Engineer: The target is a DUF2845 domain-containing protein from unclassified Dyella, with this sequence: MRRLVLMSVLALASVAAHAASTLRIGSQVLTVGESASRAIQLLGEPSFKEPIETRHGGYVGQRWQYQRENSQVTTLTVIGGKVTKIEELSN
The starting binder is a nanobody, and both chains are numbered sequentially as shown: QVQLQESGGGLVQPGGSLRLSCAASGSISSDHIWGWYRQAPGKQREPVAISAPGGNNIYAEPVKGRFTISRDNAQNKVYLQMNSLKPEDTAVYYCWLLEDGSTTASWGQGTQVTVSS

The predicted pose of the binder on its target:
Amino acid sequence: MRRLVLMSVLALASVAAHAASTLRIGSQVLTVGESASRAIQLLGEPSFKEPIETRHGGYVGQRWQYQRENSQVTTLTVIGGKVTKIEELSN
Amino acid sequence: QVQLQESGGGLVQPGGSLRLSCAASGSISSDHIWGWYRQAPGKQREPVAISAPGGNNIYAEPVKGRFTISRDNAQNKVYLQMNSLKPEDTAVYYCWLLEDGSTTASWGQGTQVTVSS
């Protein structure tokens, strides 16, 4: 329900989640393969953490969501202490 | 739900090689994250290798330079080439797959790798 409302608000722009190998943060860059500690150094604590588990409850990693300016969201997939995926929802 | 089946484990001498395979049911996207974990007796599971989107491969330090993860999206498979094997690599190796946008990973049954004289 809420996801549909959010997508409706963004329908006037071509909105897509984009997987990228890098994320620019001012003059700094976060790159896939870097440590979770580096991500915290650059972005701070995430707004929201969500565990990634197997169907039987085995821990795999986490998704870290960052509320950015203008209602933009950056999501990091953190597995084994490393950033494995960077997704940006723009516009 | 995607189901995973590992194969290629076995007994090998130190210095030897093995290639593990993991086959998935259903179509696999380039946006999926695949990986391998391992668990030795009496130890916690530990990450081994991750095939991330964009051709990004990530390795745990103990295996860097010796193991290579790869994927074949057309055949819905991921592989782990293990070279220069050591007794410390003895473990059950599990394949896992995380679909794009999911917080629930698929997990295989595991394949035993034993490195012993």
């Amino acid at each position: 329900m809420r996801r549909l409302v959010l997508m409706s608000v963004l329908a006037l722009a071509s909105v897509a989640a984009h997987a990228a190998s890098t994320l620019r943060i001012g003059s700094q860059v976060l790159t896939v393969g870097e440590s979770a500690s580096r991500a915290i150094q650059l972005l701070g604590e995430p707004s929201f953490k969500e565990p990634i588990e197997t169907r039987h409850g085995g821990y795999v990693g986490q998704r870290w969501q960052y509320q950015r300016e203008n209602s933009q969201v950056t999501t990091l997939t953190v597995i084994g202490g490393k950033v494995t995926k960077i997704e940006e929802l723009s516009n | 739900q995607v189901q995973l089946q590992e194969s290629g484990g076995g007994l090998v001498q130190p210095g030897g090689s093995l290639r593990l395979s993991c086959a998935a049911s259903g179509s696999i996207s380039s946006d999926h994250i695949w990986g391998w974990y391992r668990q030795a007796p009496g130890k916690q599971r530990e990450p081994v290798a991750i095939s991330a989107p964009g051709g990004n491969n990530i390795y745990a330090e103990p295996v860097k330079g010796r193991f290579t993860i790869s994927r074949d999206n057309a055949q819905n498979k991921v592989y782990l080439q293990m070279n220069s094997l050591k007794p410390e690599d003895t473990a059950v190796y599990y394949c896992w797959l995380l679909e794009d946008g999911s917080t629930t990973a698929s997990w295989g049954q595991g394949t035993q790798v034993t490195v012993s004289s």
Everything said here about structure or binding comes from a prediction model, not from a laboratory measurement.

Weaker or stronger: the binder with I33L and N56L together?

Analyst: Weaker, by prediction. I33, in CDR1, lies against the target's T77 and K85. N56, in CDR2, hydrogen-bonds to the target's S21 and touches V32. The model settles on no trustworthy placement for the variant, so its new contacts can't be read. Leucine's side chain cannot hydrogen-bond, which may be part of the cost at 56, but the two substitutions can't be separated. The starting design remains the reference.

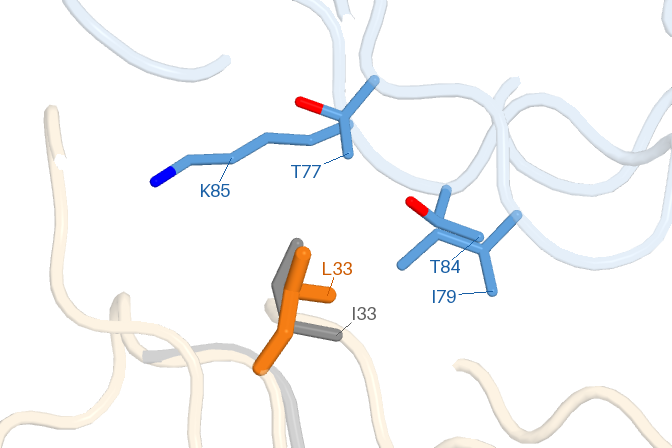
I33L, with the old side chain in gray, the new one in orange and the target's T77, I79, T84 and K85 in blue. In every panel, a dashed line is a polar contact in that particular model; the discussion ignores those that don't recur across predictions.

Engineer: Is the L98F variant going to bind the target worse?

Analyst: Yes, far worse is the prediction. L98 sits in CDR3 and rests against the target's I52, one greasy side chain on another. Phenylalanine is greasy too, so lost hydrophobicity is an unlikely cause; its larger, flat ring may simply fit this spot poorly. The modelled position of F98 is too uncertain to show more. The reference is unchanged.

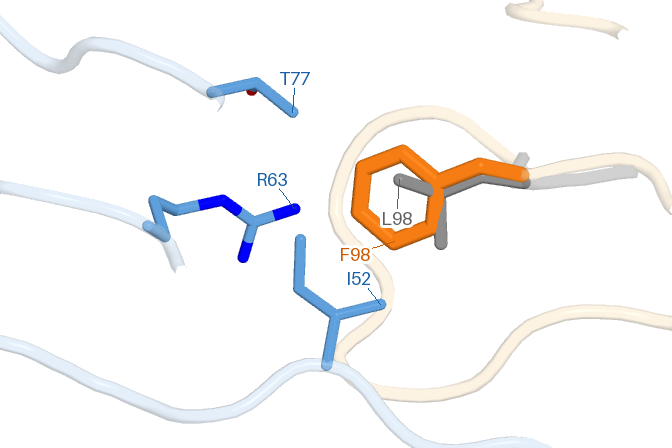
L98F, shown with the target's I52, R63 and T77.

Engineer: Do D31N and A105M, made together, impair binding?

Analyst: No, they are predicted to improve it. In CDR1, residue 31 hydrogen-bonds to the target's K85 through its own backbone, and N31 keeps that bond. In CDR3, A105 offers only a backbone-to-backbone hydrogen bond with the target's E53. M105 keeps it and adds contact with I52, V60 and I79. Elsewhere, Y37 loses its hydrogen bond to V60's backbone, and W96 its contact with V60. Methionine's longer, greasy side chain probably suits those hydrophobic neighbors, though D31N may contribute. Both substitutions join the reference.

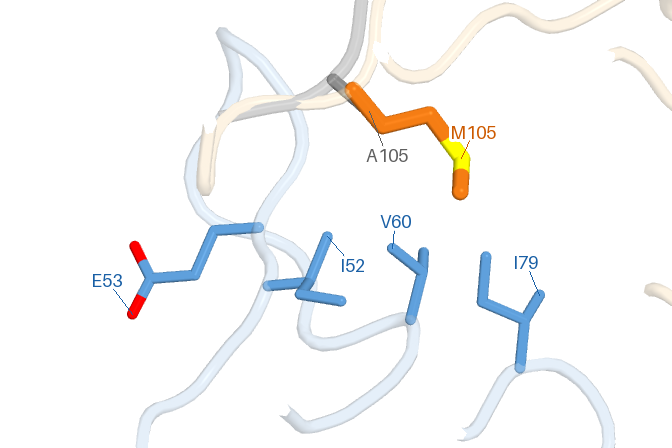
A105M, shown with the target's I52, E53, V60 and I79.

Engineer: Is N31Y an upgrade?

Analyst: No, a severe downgrade, according to the model. N31 reaches the target's K85 through its backbone, a bond that does not depend directly on the side chain. Tyrosine is much bulkier, and that size may disturb the local fit. With no dependable pose for Y31, this stays a guess. N31 stays in the reference.

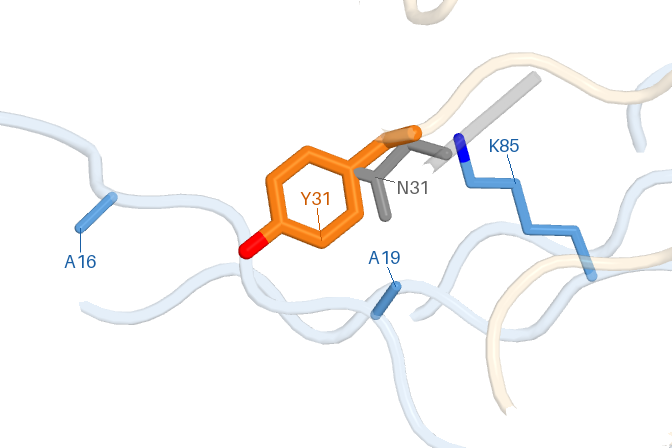
N31Y, shown with the target's A16, A19 and K85.

Engineer: If the variant with N56D and S102E were made, would it lose grip on the target?

Analyst: Yes, its grip is expected to loosen greatly. N56 hydrogen-bonds to the target's S21 and touches V32; S102, in CDR3, only grazes R63. Both substitutions bring in negative charge. Near the positively charged R63 that might be expected to help, so the known contacts don't explain the size of the fall. The variant's own pose is unreliable, and blame can't be divided between the two. The reference stands.

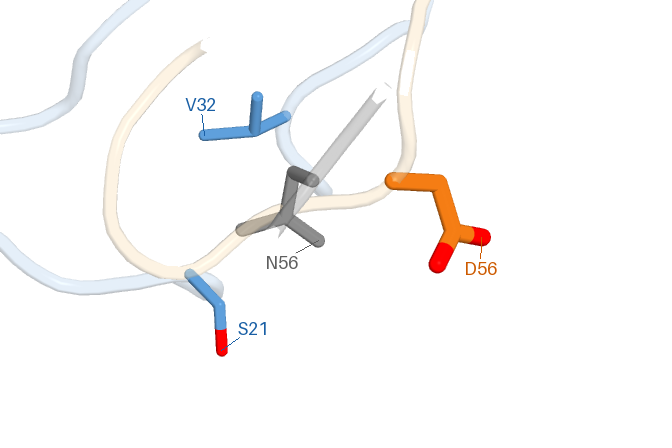
N56D, shown with the target's S21 and V32.

Engineer: Is binding higher or lower after T103S?

Analyst: Neither; it is predicted to be essentially the same. T103, in CDR3, touches the target's E50 and shares a backbone-to-backbone hydrogen bond with E53. S103 keeps the E53 bond and exchanges the contact with E50 for a hydrogen bond to it. That polar bond may make up for serine's smaller side chain. With no gain, the reference keeps T103.

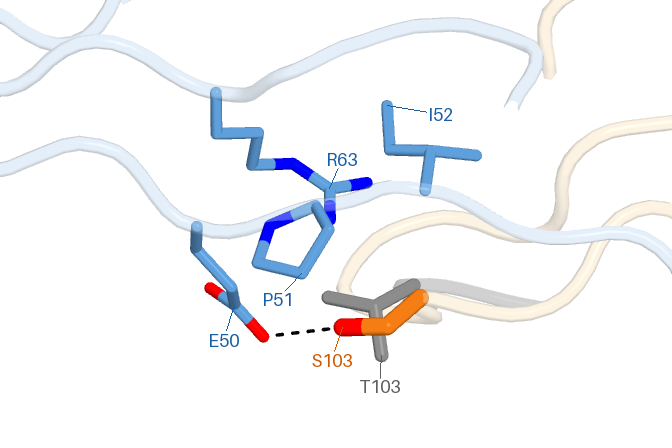
T103S, shown with the target's E50, P51, I52 and R63.

Engineer: Weaker or stronger: the binder with I33W?

Analyst: Much weaker, by prediction. I33 lies against the target's T77 and K85. Tryptophan is also largely hydrophobic but far bigger, so crowding is a reasonable suspicion. The model gives no firm placement for W33 that could confirm it. I33 remains in the reference.

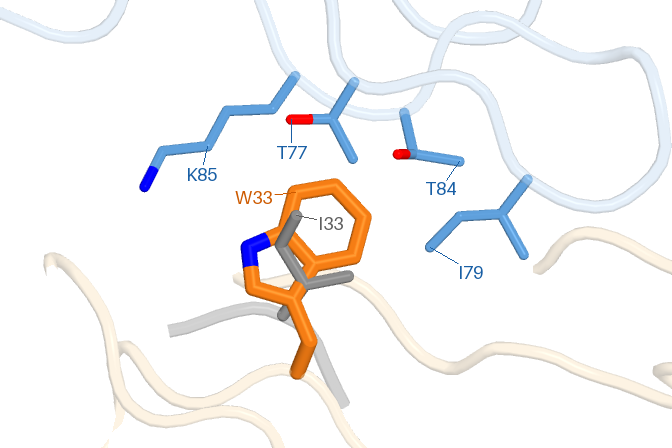
I33W, shown with the target's T77, I79, T84 and K85.

Engineer: Is the G54L variant going to bind the target worse?

Analyst: No, better, the model predicts. G54, in CDR2, has no side chain to offer and makes only slight contact with the target's S21. L54 reaches A19 and A20 instead. A greasy side chain meeting two small, nonpolar alanines is a plausible source of the gain. L54 enters the reference.

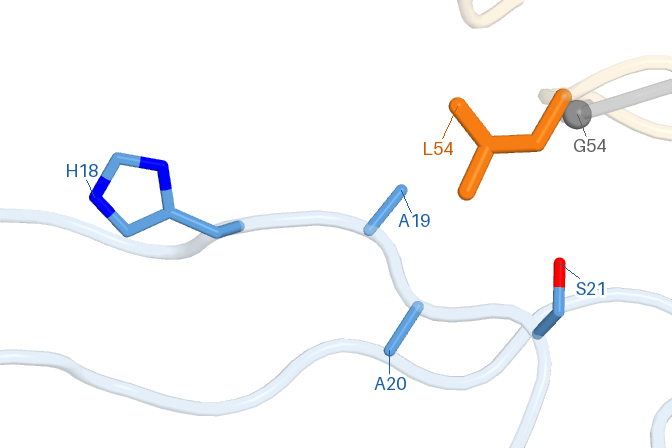
G54L, shown with the target's H18, A19, A20 and S21.

Engineer: Does T103L impair binding?

Analyst: No, it is predicted to improve it. T103 touches the target's E50, and L103 covers both E50 and R63 while keeping the backbone-to-backbone hydrogen bond with E53. The likely benefit is size: leucine can lie along the carbon portions of those two long side chains. L103 is carried forward.

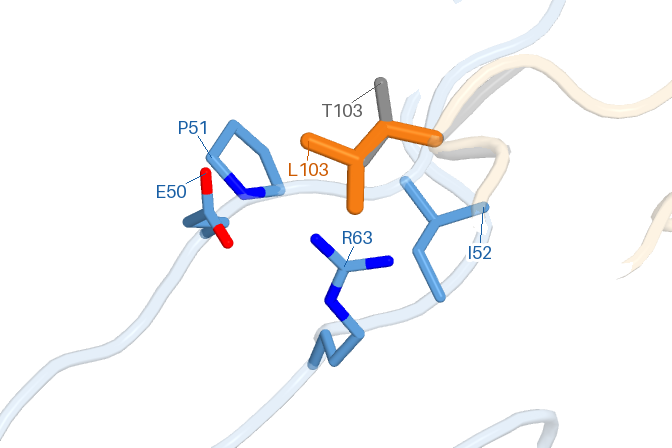
T103L, shown with the target's E50, P51, I52 and R63.

Engineer: Is I50P an upgrade?

Analyst: No, a steep downgrade in the prediction. I50, in CDR2, rests on the target's T84 in the current reference. Proline has a smaller side chain and a more rigid backbone, either of which could upset this part of the loop. The variant has no pose solid enough to tell which. The reference keeps I50.

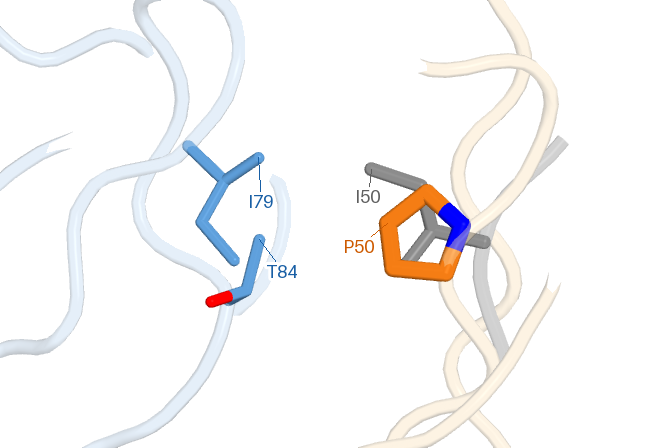
I50P, shown with the target's I79 and T84.

Engineer: If the A52D variant were made, would it lose its grip?

Analyst: Yes, and by a wide margin, the model expects. A52, also in CDR2, makes only light contact with the target's V32 and T84. Aspartate is larger and negatively charged, and neither neighbor offers an opposite charge to balance it. That may be the problem, though D52's placement is uncertain. A52 stays.

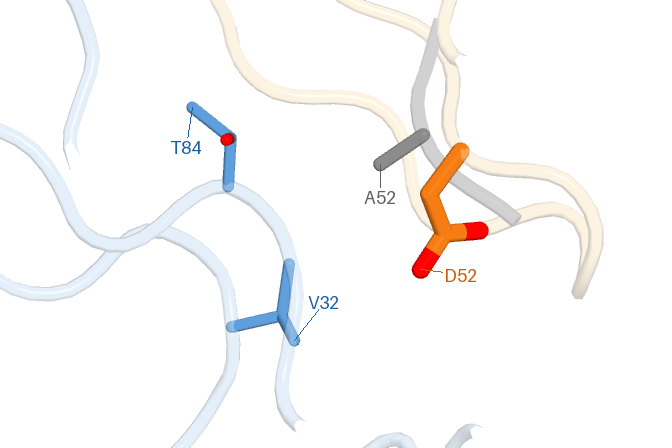
A52D, shown with the target's V32 and T84.

Engineer: Is binding higher or lower after I33V?

Analyst: Neither; the prediction is about level. In the current reference I33 lies against the target's T77, T84 and K85. V33 makes only light contact, with I79, T84 and K85. Valine is slightly smaller but equally nonpolar, which may be why the thinner contact costs so little. As it brings no improvement, I33 is retained.

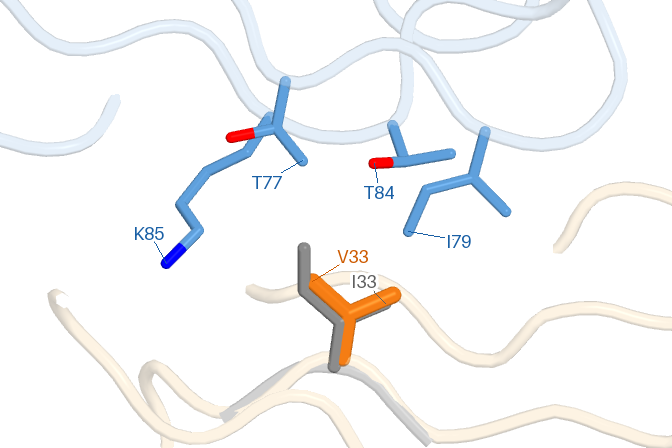
I33V, shown with the target's T77, I79, T84 and K85.

Engineer: Weaker or stronger: the binder with I58E and G101E?

Analyst: Far weaker, by prediction. I58, in CDR2, covers the target's G33, K82 and T84; G101, in CDR3, hydrogen-bonds to R63 through its backbone. I58E replaces a greasy side chain with a charged one, which may sacrifice hydrophobic cover even with K82 nearby. G101E adds bulk and charge where there was no side chain. The pose is unreliable and the pair can't be untangled. The reference stays put.

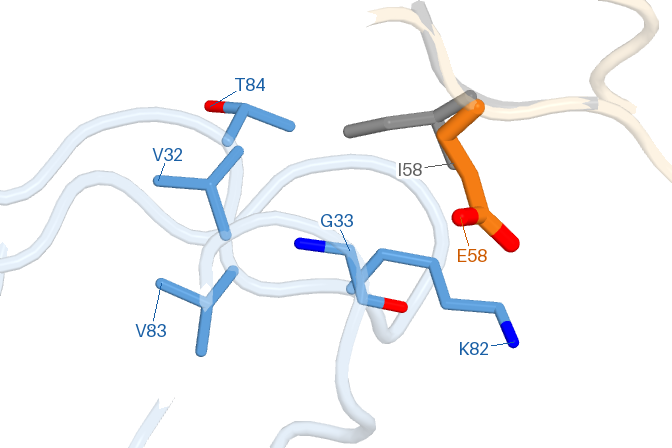
I58E, with the variant laid onto the earlier design's pose, beside the target's V32, G33, K82, V83 and T84.

Engineer: Is the variant with I33V and S102W going to bind the target worse?

Analyst: Yes, far worse, the model predicts. V33 now touches only the target's K85, and W102 finds no lasting contact, where S102 at least brushed R63. G101's backbone hydrogen bond to R63 also disappears. Two contacts appear, I50 with I79 and M105 with I52, and D100 is no longer close to the like-charged E87. Since I33V alone is predicted to be neutral, suspicion falls on tryptophan's bulk at 102 or on the combination. Neither substitution is kept.

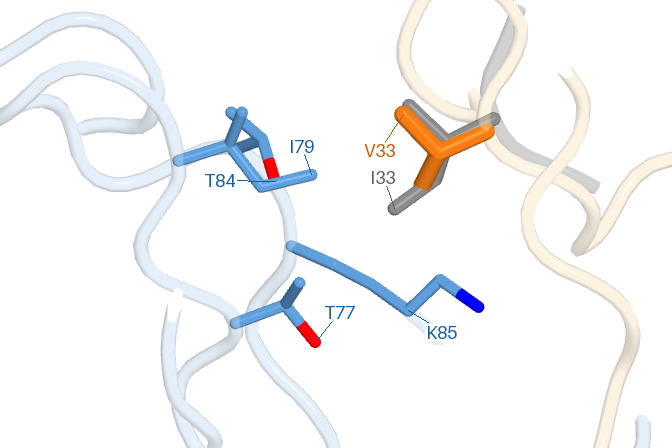
I33V, shown with the target's T77, I79, T84 and K85.

Engineer: Do H32D and T104I together impair binding?

Analyst: No, the prediction is that they improve it. Residue 32, in CDR1, has no steady contact with the target before or after. In CDR3, T104 and I104 both lie against the target's R55, while I58 loses its contact with K82. These contacts don't explain the gain, nor do they show which substitution matters. D32 and I104 both enter the reference.

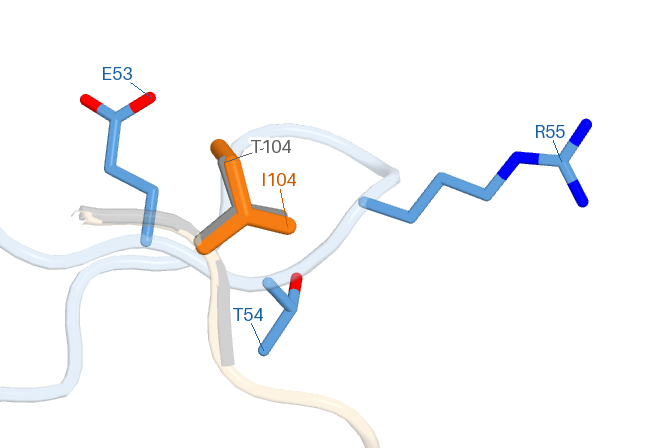
T104I, shown with the target's E53, T54 and R55.

Engineer: Is the pair I33L and L98S an upgrade?

Analyst: No, a large downgrade, by prediction. L33 keeps I33's contacts with the target's T77, T84 and K85. At 98, leucine's contact with I52 shrinks to a light touch from serine, although M105 now reaches I52. Serine's small, polar side chain is a poor match for isoleucine, so L98S is the likelier culprit, but the pair doesn't prove it. The reference holds.

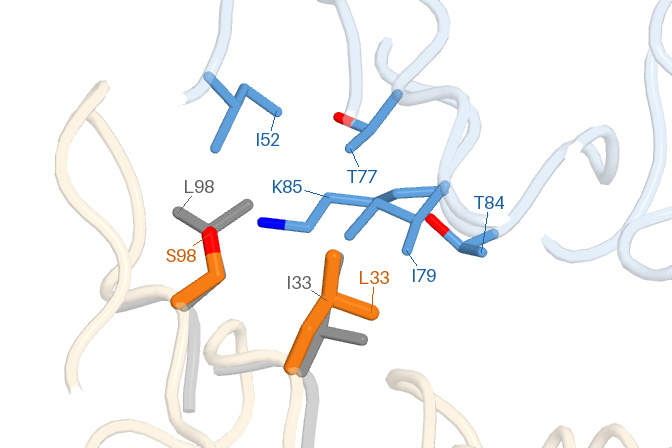
I33L and L98S, shown with the target's I52, T77, I79, T84 and K85.

Engineer: If S102E and M105K were made together, would the binder lose grip?

Analyst: Yes, its grip is expected to loosen greatly. S102 only skims the target's R63. M105 covers V60 and I79 and shares the backbone-to-backbone hydrogen bond with E53. Lysine would put a positive charge beside those greasy residues, a probable penalty. The model offers no clear pose, and S102E may share the blame. M105 and S102 remain.

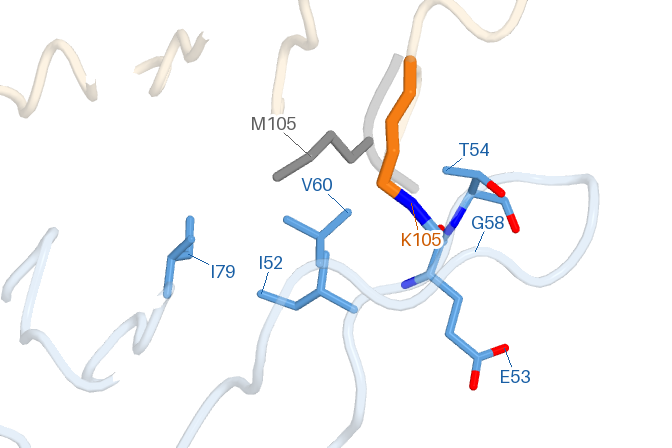
M105K, shown with the target's I52, E53, T54, G58, V60 and I79.

Engineer: Is binding higher or lower after N56D alone?

Analyst: Lower, by prediction, though not drastically. N56's hydrogen bond to the target's S21 and its contact with V32 both vanish, and D56 holds no steady contact. L54 gains contact with S21 and I58 with K82, apparently without making up the loss. The neutral amide seems to suit this spot better than a negative charge. N56 stays in the reference.

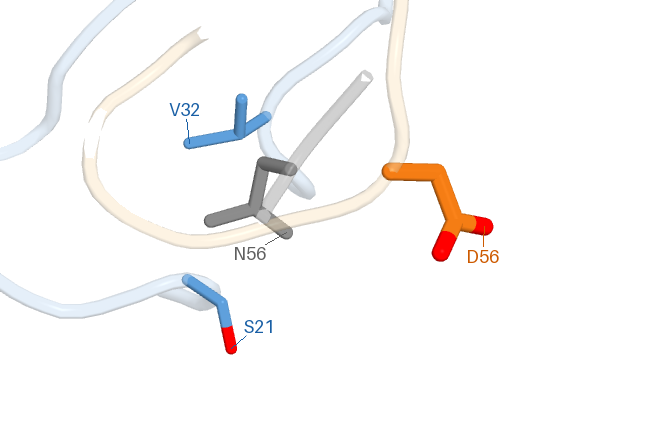
N56D, shown with the target's S21 and V32.

Engineer: Weaker or stronger: the binder with P53E and L103D?

Analyst: Far weaker, by prediction, despite new salt bridges. In CDR2, P53 touches the target's K85; E53 on the binder keeps that contact and adds a salt bridge. D103 pairs with the target's R63 and keeps the backbone bond to the target's E53, but gives up leucine's greasy cover and sits near the like-charged E50. N31's backbone bond to K85 disappears, as do I33's contacts with T77 and T84. The repulsion from E50 may contribute, but the pair can't be split. The reference is unchanged.

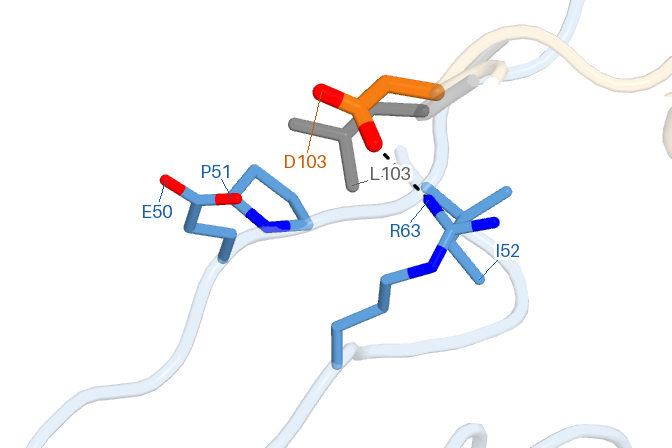
L103D, shown with the target's E50, P51, I52 and R63.

Engineer: Which design finishes best?

Analyst: The reference carrying D31N, H32D, G54L, T103L, T104I and A105M, which is predicted to bind far better than the starting design: QVQLQESGGGLVQPGGSLRLSCAASGSISSNDIWGWYRQAPGKQREPVAISAPLGNNIYAEPVKGRFTISRDNAQNKVYLQMNSLKPEDTAVYYCWLLEDGSLIMSWGQGTQVTVSS

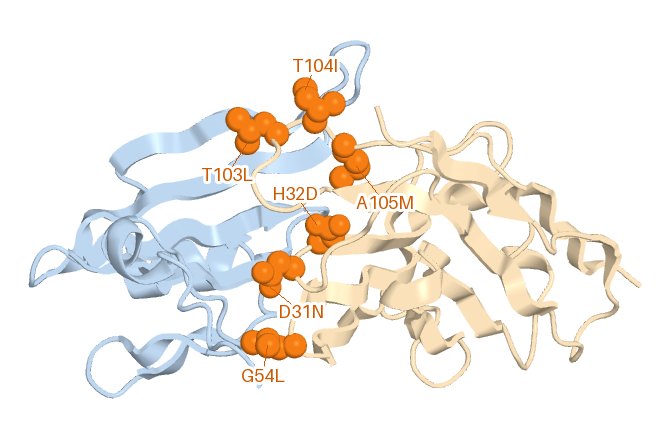
The whole final complex, with the target in pale blue, the binder in pale orange and the side chains that differ from the start as orange spheres.

Engineer: What does this target want from a binder?

Analyst: The predictions favor a greasy CDR3 surface backed by well-fitted CDR2 and CDR1 residues. At 98, leucine suits the target's I52; phenylalanine is predicted to be far worse, and serine appears only in a losing pair. At 103, leucine over E50 and R63 beats threonine or serine, while aspartate falls in a pair. Methionine at 105 suits I52, V60 and I79, though its gain came alongside D31N, and lysine there was tried only with S102E.

In CDR2, leucine at 54 meets A19 and A20, and asparagine at 56 serves S21 and V32 better than aspartate. Position 50 favors isoleucine over proline, and 52 favors small, uncharged alanine over aspartate. Isoleucine at 58 is worth keeping, though glutamate there was tested only with G101E. In CDR1, position 33 accepts isoleucine or valine but not tryptophan, and 31 favors asparagine over tyrosine.

Avoid adding bulk or charge without a clear place for it. Changes at 102 appear only in losing pairs, so serine is the cautious choice. New salt bridges did not rescue the last pair, so an attractive charge contact alone is no guarantee. The benefit of D32 with I104 remains unexplained.